# Antibody substitutions at a helix and loop of a Knr4/Smi1-like domain

This site on a bacterial Knr4/Smi1-like domain-containing protein mixes exposed aliphatic side chains with lysines, carboxylates and a polar loop. A binder must cover the nonpolar surface while replacing the hydrogen bonds that nearby polar groups would otherwise make with water.

Target sequence: MKLILEESEQKLTIKEIIEFEKLFNCLLPDSFKDFYLLNNGGFLPEENYNRFILGGFNSIKYGKLPIERIYKDLIEDFNNLNQMIPFAYDYGGNCFLLSLKKENSNSIFLWLIDEKELVFVCQSFDLFISYLEDDIK

Starting antibody Fv: VH: EVQLVQSGAEVKKPGASVKVSCKASGYTSTMYDIHWVRQAPGQGLEWIGYIYLRFGETTYARKFQGRVTMTADTSTSTVYMELSSLRSEDTAVYYCARPEKATLDGFAYWGQGTLVTVSS VL: DVQVTQSPSSLSASVGDRVTITCRSSQSLVNLAGQNNLSWYLHKPGKAPQLLIYEAENRASGVPDRFSGSGSGTDFTLTISSLQPEDFATYYCQQSPGPEETFGQGTKVEIK

Modelled complex:
């Protein structure tokens, strides 16, 4: 089943997603760009179980705390998180990251805020979304 | 490996239009920007604009707004740049170029160039 | 609009000389990832331009290590540590990526 997000921010134009991509000087996965063109952030209702305990997706450009701001704040504190896009969060306040690094490009990680530890989640944003969709049926 | 092959030289009169093609070979890729750059005789390199192939989204340098159109045919891996209302100062070598897959900074691949001559 | 300006416009040098070319941007070129959106090219008549440096300091594939780039923000430098016969050409800086992908005016390096 397709994800249904609540309280998405203003919908992105194609030019706006391209501008976001240029901020990182790197091509983003097609699945990531397509997802954000449909849903600019938002949260999953609490009644929807998922294996990631995902709370929601961070927005691009619009809203009080878009990805651009979250990224800037993260790399100020944690240099090892550079070139990793904080696109989502769990209910524990941990960050899901899309890696743009050459050694693990397109892989999804979880930053455990209390442990200060990166944990591998899966190999692509596409897979990440498919796991969520499987869990909510 | 990656090659960008452009159409041949053209001679045009002022007020006409020219359409230059750029064909990518060596792999199928619809995810790269294709940029156009020109150099008039005795002048430097001048960026004209680009087309973002996945979406067909174009961005043109302000100087060329209203005179340039870029299109793509993904089935043939070919990009086109059309420049209208030609003037003698549009005489130049026109290049297509693209960045490397891993970075958007810098054009790693260039076509061989197409000479467009606008003479009265 | 971001504008980039090179200096000098031309220079004369001999094989073995150290050559320095500067590029100045009207705005900071630092992106969100902390990289500088500036590239350097070599261009000879009758040939396509050749990428030398990307992200201000990274050498492109196959480029000899006598070419180096430096600088950050608005001020950038291309250095050729020991000029070779094949290095007599015109050099361009470029702001890329960006809303417009602006080239500098060029620096012609001529044989003395």
């Amino acid at each position: 089943m397709k994800l249904i997000l609540e309280e998405s921010e203003q919908k992105l134009t194609i030019k706006e997603i391209i501008e976001f991509e240029k901020l990182f000087n790197c091509l983003l996965p097609d699945s990531f760009k397509d997802f954000y063109l449909l849903n600019n952030g938002g949260f999953l209702p609490e009644e929807n179980y998922n294996r990631f305990i995902l709370g929601g997706f961070n927005s691009i450009k619009y809203g009080k705390l878009p990805i651009e701001r979250i990224y800037k704040d993260l790399i100020e504190d944690f240099n090892n998180l550079n070139q990793m896009i904080p696109f989502a969060y769990d209910y524990g306040g941990n960050c899901f990251l899309l890696s743009l690094k050459k050694e693990n490009s397109n892989s999804i990680f979880l930053w455990l805020i209390d442990e200060k530890e990166l944990v591998f989640v899966c190999q692509s944003f596409d897979l990440f979304i498919s796991y969520l969709e499987d869990d909510i049926k | 490996e990656v090659q960008l092959v452009q159409s041949g030289a053209e001679v045009k009169k002022p007020g006409a239009s020219v359409k230059v093609s750029c064909k990518a070979s060596g792999y199928t890729s619809t995810m790269y920007d294709i940029h156009w750059v020109r150099q008039a005789p005795g002048q430097g390199l001048e960026w004209i604009g680009y087309i973002y192939l996945r979406f067909g989204e174009t961005t043109y340098a302000r100087k060329f707004q209203g005179r340039v159109t870029m299109t793509a045919d993904t089935s043939t891996s070919t990009v086109y740049m059309e420049l209208s209302s030609l003037r003698s100062e549009d005489t130049a070598v026109y290049y297509c170029a693209r960045p490397e897959k891993a970075t958007l900074d810098g054009f790693a691949y260039w076509g061989q160039g197409t000479l467009v001559t606008v003479s009265s | 609009d971001v504008q980039v300006t090179q200096s000098p416009s031309s220079l004369s040098a001999s094989v073995g000389d150290r050559v320095t070319i500067t590029c100045r941007s009207s705005q900071s070129l630092v992106n969100l990832a902390g990289q500088n959106n500036l590239s350097w090219y070599l261009h000879k008549p009758g040939k396509a331009p050749q990428l030398l440096i990307y992200e201000a300091e990274n050498r492109a594939s196959g480029v000899p290590d006598r070419f180096s780039g430096s600088g950050s923000g608005t001020d950038f430098t291309l250095t050729i540590s020991s000029l070779q016969p094949e290095d007599f050409a015109t050099y361009y800086c470029q702001q890329s990526p960006g809303p417009e992908e602006t080239f500098g005016q060029g620096t012609k390096v001529e044989i003395k």

All structures and binding effects described here were predicted by computation, not measured. Residues are numbered sequentially along each chain, without an antibody numbering scheme. Each trial was made from, and compared with, the best design so far, called the baseline.

## The CDR-H1 edge and the target loop

In trial 1, heavy-chain M31N ranked worse. The methionine had no persistent target contact, and the variant could not be placed reliably, so the contacts left this result unexplained.

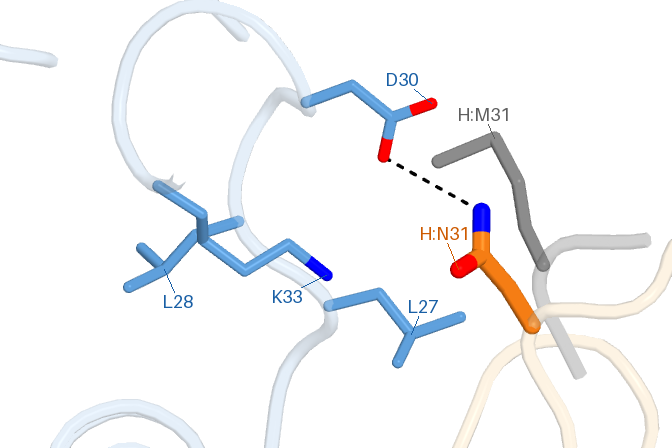
Heavy-chain M31N is shown with target L27, D30 and K33, with the old side chain gray, the new one orange and target residues blue. Each close-up shows one of several predicted models, with close polar atoms joined by dashes; some don't hold up in repeat predictions, and the text doesn't count them.

Trial 2 combined heavy-chain L104V with light-chain N31D and ranked far worse. The leucine had rested against target K22, N25 and C26, while the asparagine grazed target L23 and N25. No dependable pose emerged. Valine's shorter reach or the added negative charge could have been responsible.

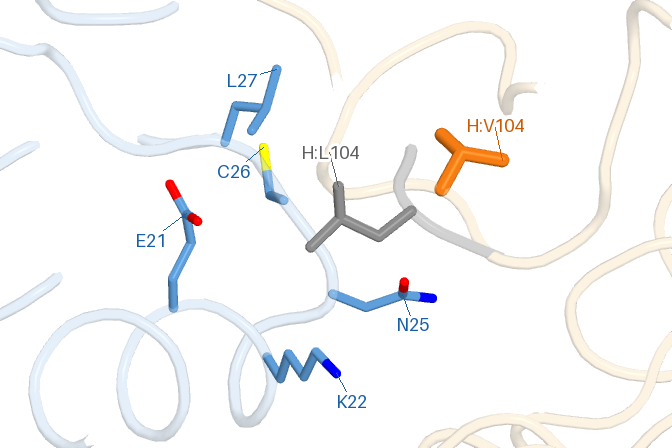
Heavy-chain L104V is overlaid on the baseline pose beside target K22, N25 and C26.

Heavy-chain M31D and light-chain P97T, in trial 3, were predicted to impair binding greatly. The proline had lain against target K22 and N25, and threonine may have loosened CDR-L3. With the pose uncertain, this could not be separated from the effect of a new CDR-H1 carboxylate.

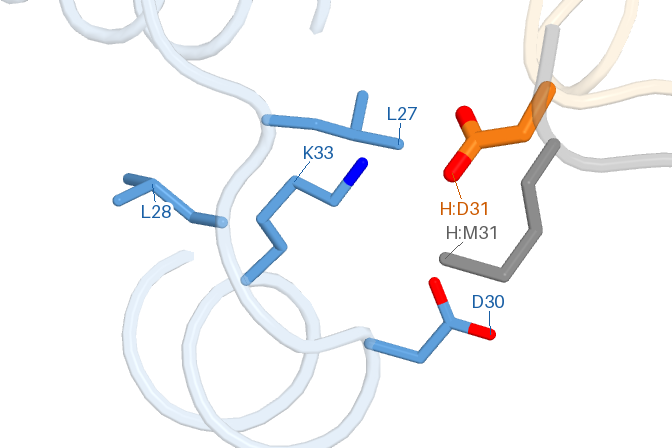
Heavy-chain M31D is shown with target L27, D30 and K33.

## The helical face and its adjoining loop

Trial 4, heavy-chain Y50I with F55V, ranked far worse. The tyrosine had hydrogen-bonded to target K22, and the phenylalanine had covered target I14, I18 and L37. The variant's placement was unresolved, but isoleucine lacks a hydroxyl and valine offers less nonpolar surface, so either loss could have mattered.

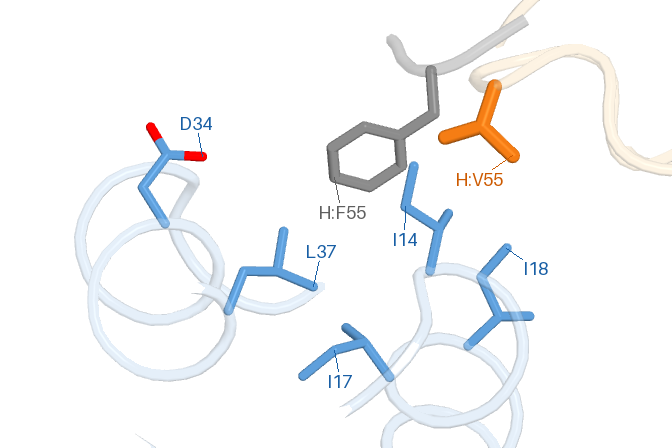
Heavy-chain F55V appears beside target I14, I18 and L37.

Light-chain P97Y was predicted to impair binding in trial 5, and its new contacts could not be assigned. Proline's compact, rigid ring may have suited the surface at target K22 and N25 better than a bulky aromatic group.

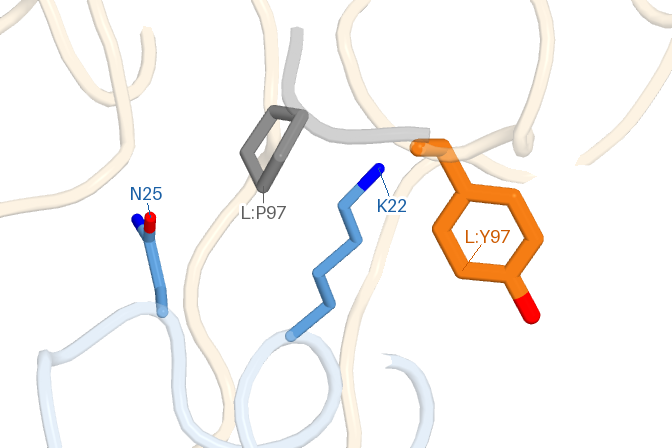
Light-chain P97Y is superimposed on the baseline pose near target K22 and N25.

Pairing heavy-chain R54K with T103N in trial 6 gave a design that ranked far worse. The arginine had formed salt bridges with target D30 and D34, whereas the threonine only brushed target N25. Lysine retains the charge but may bridge the carboxylates less well than a broad guanidinium group. Neither substitution was tested alone, and the pose was unreliable.

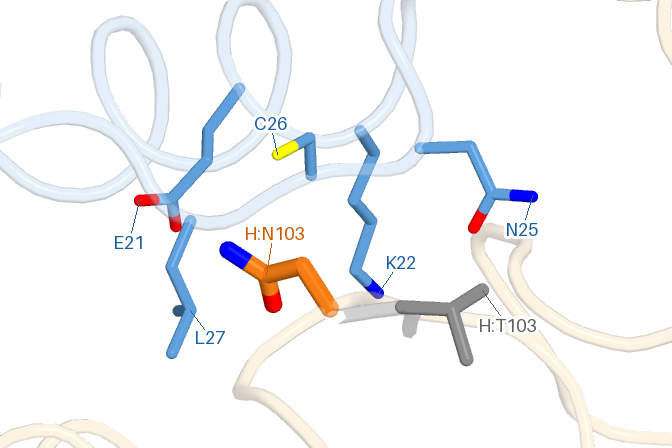
Heavy-chain T103N is laid onto the baseline pose with target N25, C26 and L27.

In trial 7, heavy-chain Y52I and F55I were predicted to impair binding severely. The tyrosine had contacted target I18 and E21 and hydrogen-bonded to E21 and K33. Isoleucines preserved hydrophobicity but removed the hydroxyl and both flat rings, a possible reason why no convincing complex resulted.

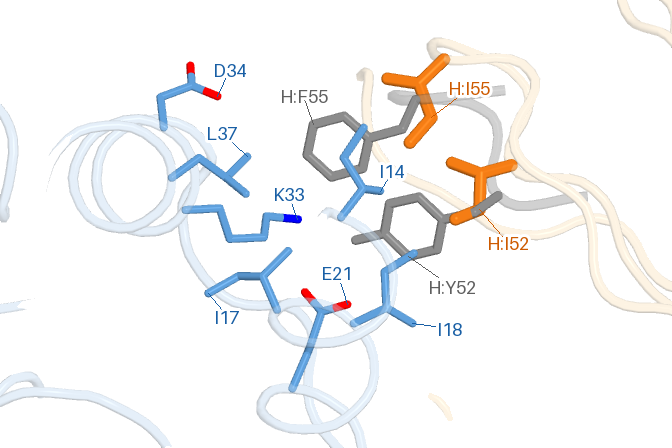
Heavy-chain Y52I and F55I are overlaid on the baseline pose with target I14, I18, E21, K33 and L37.

Heavy-chain L104I with light-chain N37L ranked far worse in trial 8. Branching nearer the backbone may have spoiled the heavy-chain leucine's fit against target K22, N25 and C26. The light-chain asparagine had only skimmed target N25. Without a trustworthy pose, the two effects remained entangled.

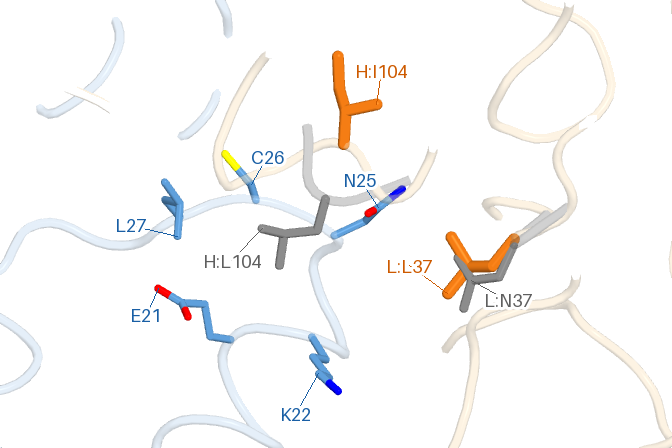
Heavy-chain L104I and light-chain N37L are placed on the baseline pose beside target K22, N25 and C26.

Trial 9 introduced light-chain N31W, which ranked far worse and gave no well-defined pose. Although the asparagine made only marginal contact with target L23 and N25, its position may have lacked room for an indole ring.

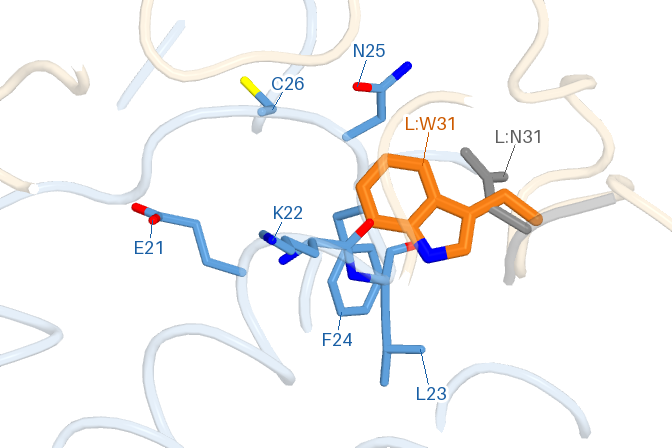
Light-chain N31W is superimposed on the baseline pose near target L23, F24 and N25.

## The surface around target I18 and D34

In trial 10, heavy-chain F55Y and A102D were predicted to improve binding, and both entered the baseline. The tyrosine kept the ring's contacts with target I14 and L37, lost that with I18, and added a hydrogen bond to D34. The alanine had lightly touched target N25 and C26, and the aspartate grazed only C26. A hydroxyl at the polar rim of a hydrophobic patch was a plausible benefit, although neither substitution was isolated.

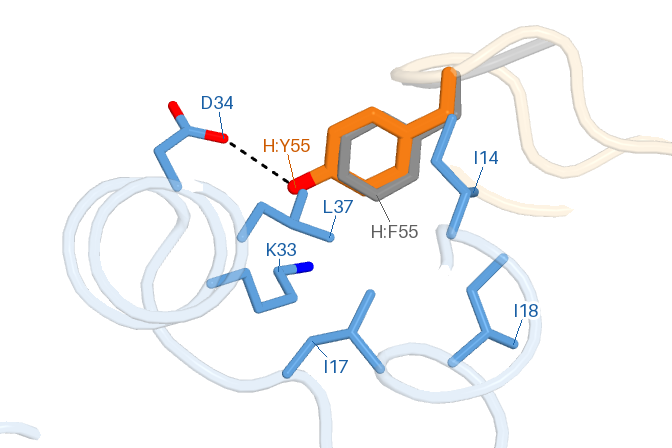
Heavy-chain F55Y is shown with target I14, I18, D34 and L37.

Light-chain G98E left the ranking essentially unchanged in trial 11 and was not retained. The glycine backbone had hydrogen-bonded to target K22, whereas glutamate found no lasting partner. That bond therefore seemed dispensable.

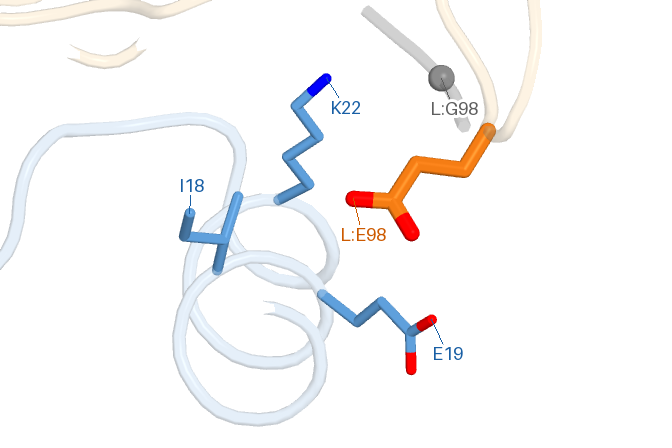
Light-chain G98E appears with target I18, E19 and K22.

Trial 12, heavy-chain D33F, ranked better and became the baseline. The aspartate had made no consistent target contact, but phenylalanine reached target I18 and L27. Elsewhere, light-chain N31 settled against target L23, and heavy-chain Y52 lost its packing and hydrogen bond with target E21. Covering exposed aliphatic surface probably outweighed those losses.

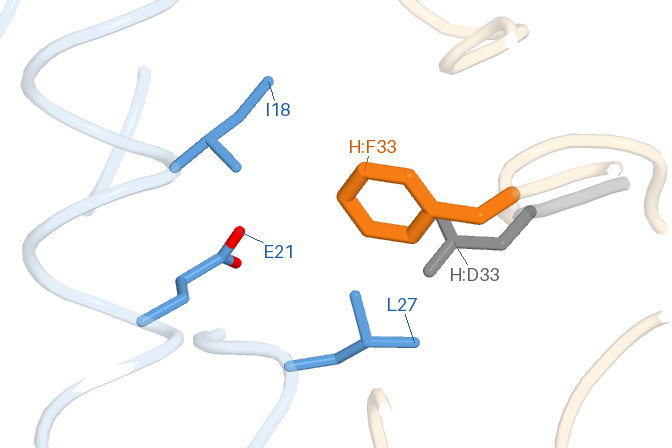
Heavy-chain D33F is shown beside target I18, E21 and L27.

With heavy-chain Y55R, trial 13 ranked worse. Arginine still contacted target I14 and replaced the hydrogen bond to D34 with a salt bridge, but it no longer covered L37. Heavy-chain E57 and T58 also lost their contacts with target K15. The new charge pair apparently could not compensate, and tyrosine was kept.

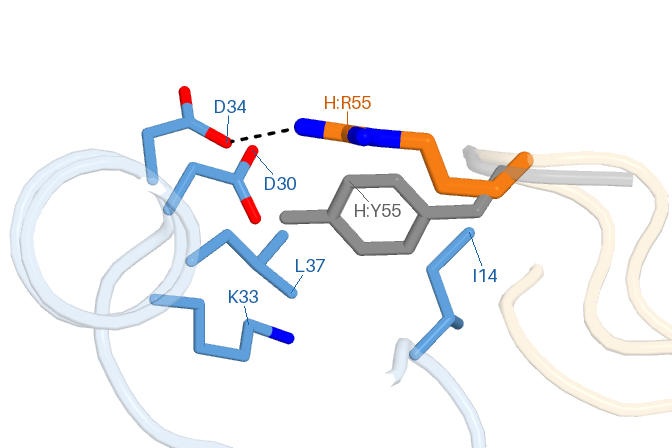
Heavy-chain Y55R appears with target I14, D34 and L37.

## CDR-L1 and the helix-to-loop junction

In trial 14, light-chain N37L alone ranked far better and was carried forward. Where asparagine had merely brushed target K22 and N25, leucine packed against N25. Light-chain N31 gained hydrogen bonds to the backbone of target K22 and L23, and light-chain A33 formed a backbone-to-backbone bond with L23. Some contacts were lost: heavy-chain E57 with target I18, heavy-chain T59 with target K15, and light-chain L32 with target F24.

Leucine may have seated CDR-L1 more favorably against the end of the helix. The result also suggested that heavy-chain L104I was the liability in trial 8, although the baseline had since changed.

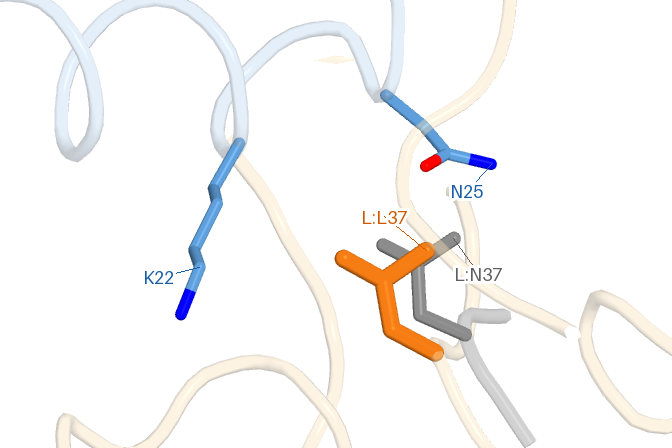
Light-chain N37L is shown with target K22 and N25.

Light-chain L32R, in trial 15, was predicted to impair binding sharply and was discarded. Arginine preserved the backbone bond to target L23 and the packing on L23 and Y71, but exchanged contact with E68 for F24. Heavy-chain T59 regained its hydrogen bond to target K15. These modest changes did not explain so large an effect, though partly burying a charge among nonpolar residues may have been costly.

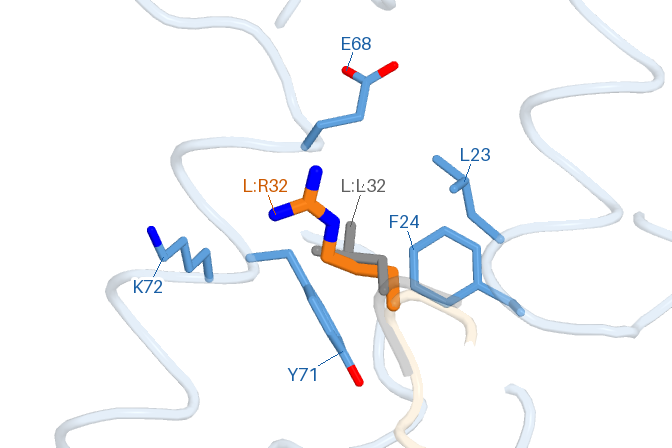
Light-chain L32R appears beside target L23, F24, E68 and Y71.

## The assembled interface

The best design came from trial 14 and carried heavy-chain D33F, F55Y and A102D with light-chain N37L. It ranked far better than the start, and its interface was modelled with confidence.

Final Fv: VH: EVQLVQSGAEVKKPGASVKVSCKASGYTSTMYFIHWVRQAPGQGLEWIGYIYLRYGETTYARKFQGRVTMTADTSTSTVYMELSSLRSEDTAVYYCARPEKDTLDGFAYWGQGTLVTVSS VL: DVQVTQSPSSLSASVGDRVTITCRSSQSLVNLAGQNLLSWYLHKPGKAPQLLIYEAENRASGVPDRFSGSGSGTDFTLTISSLQPEDFATYYCQQSPGPEETFGQGTKVEIK

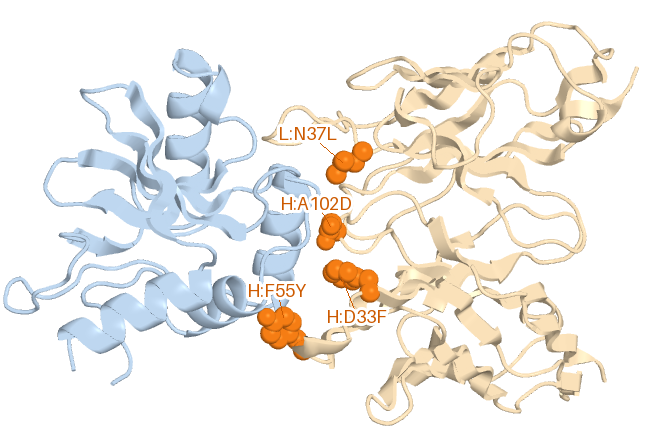
The whole final complex shows the target in pale blue and the binder in pale orange, with side chains that differ from the start as orange spheres.

On the helical face, the predictions favored aromatic coverage with polar groups at its edges. Heavy-chain F33, Y50, Y52 and Y55 together covered target I14, I18, L27 and L37, with Y52 and Y55 also hydrogen-bonding to target K33 and D34, respectively. Complementary charges bordered this patch: heavy-chain R54 met target D30 and D34, heavy-chain E57 met target K15, and light-chain E101 met target K22.

From target K22 to L27, the favored pattern was leucine at heavy-chain 104 and light-chain 32 and 37, supported by hydrogen bonds from light-chain N31 and A33 and heavy-chain D102 and D105. The predictions argued against arginine at heavy-chain 55 or light-chain 32, large aromatics at light-chain 31 or 97, and asparagine at heavy-chain 31. Less directly, the paired substitutions discouraged replacing the CDR-H2 aromatics or heavy-chain L104 with β-branched residues.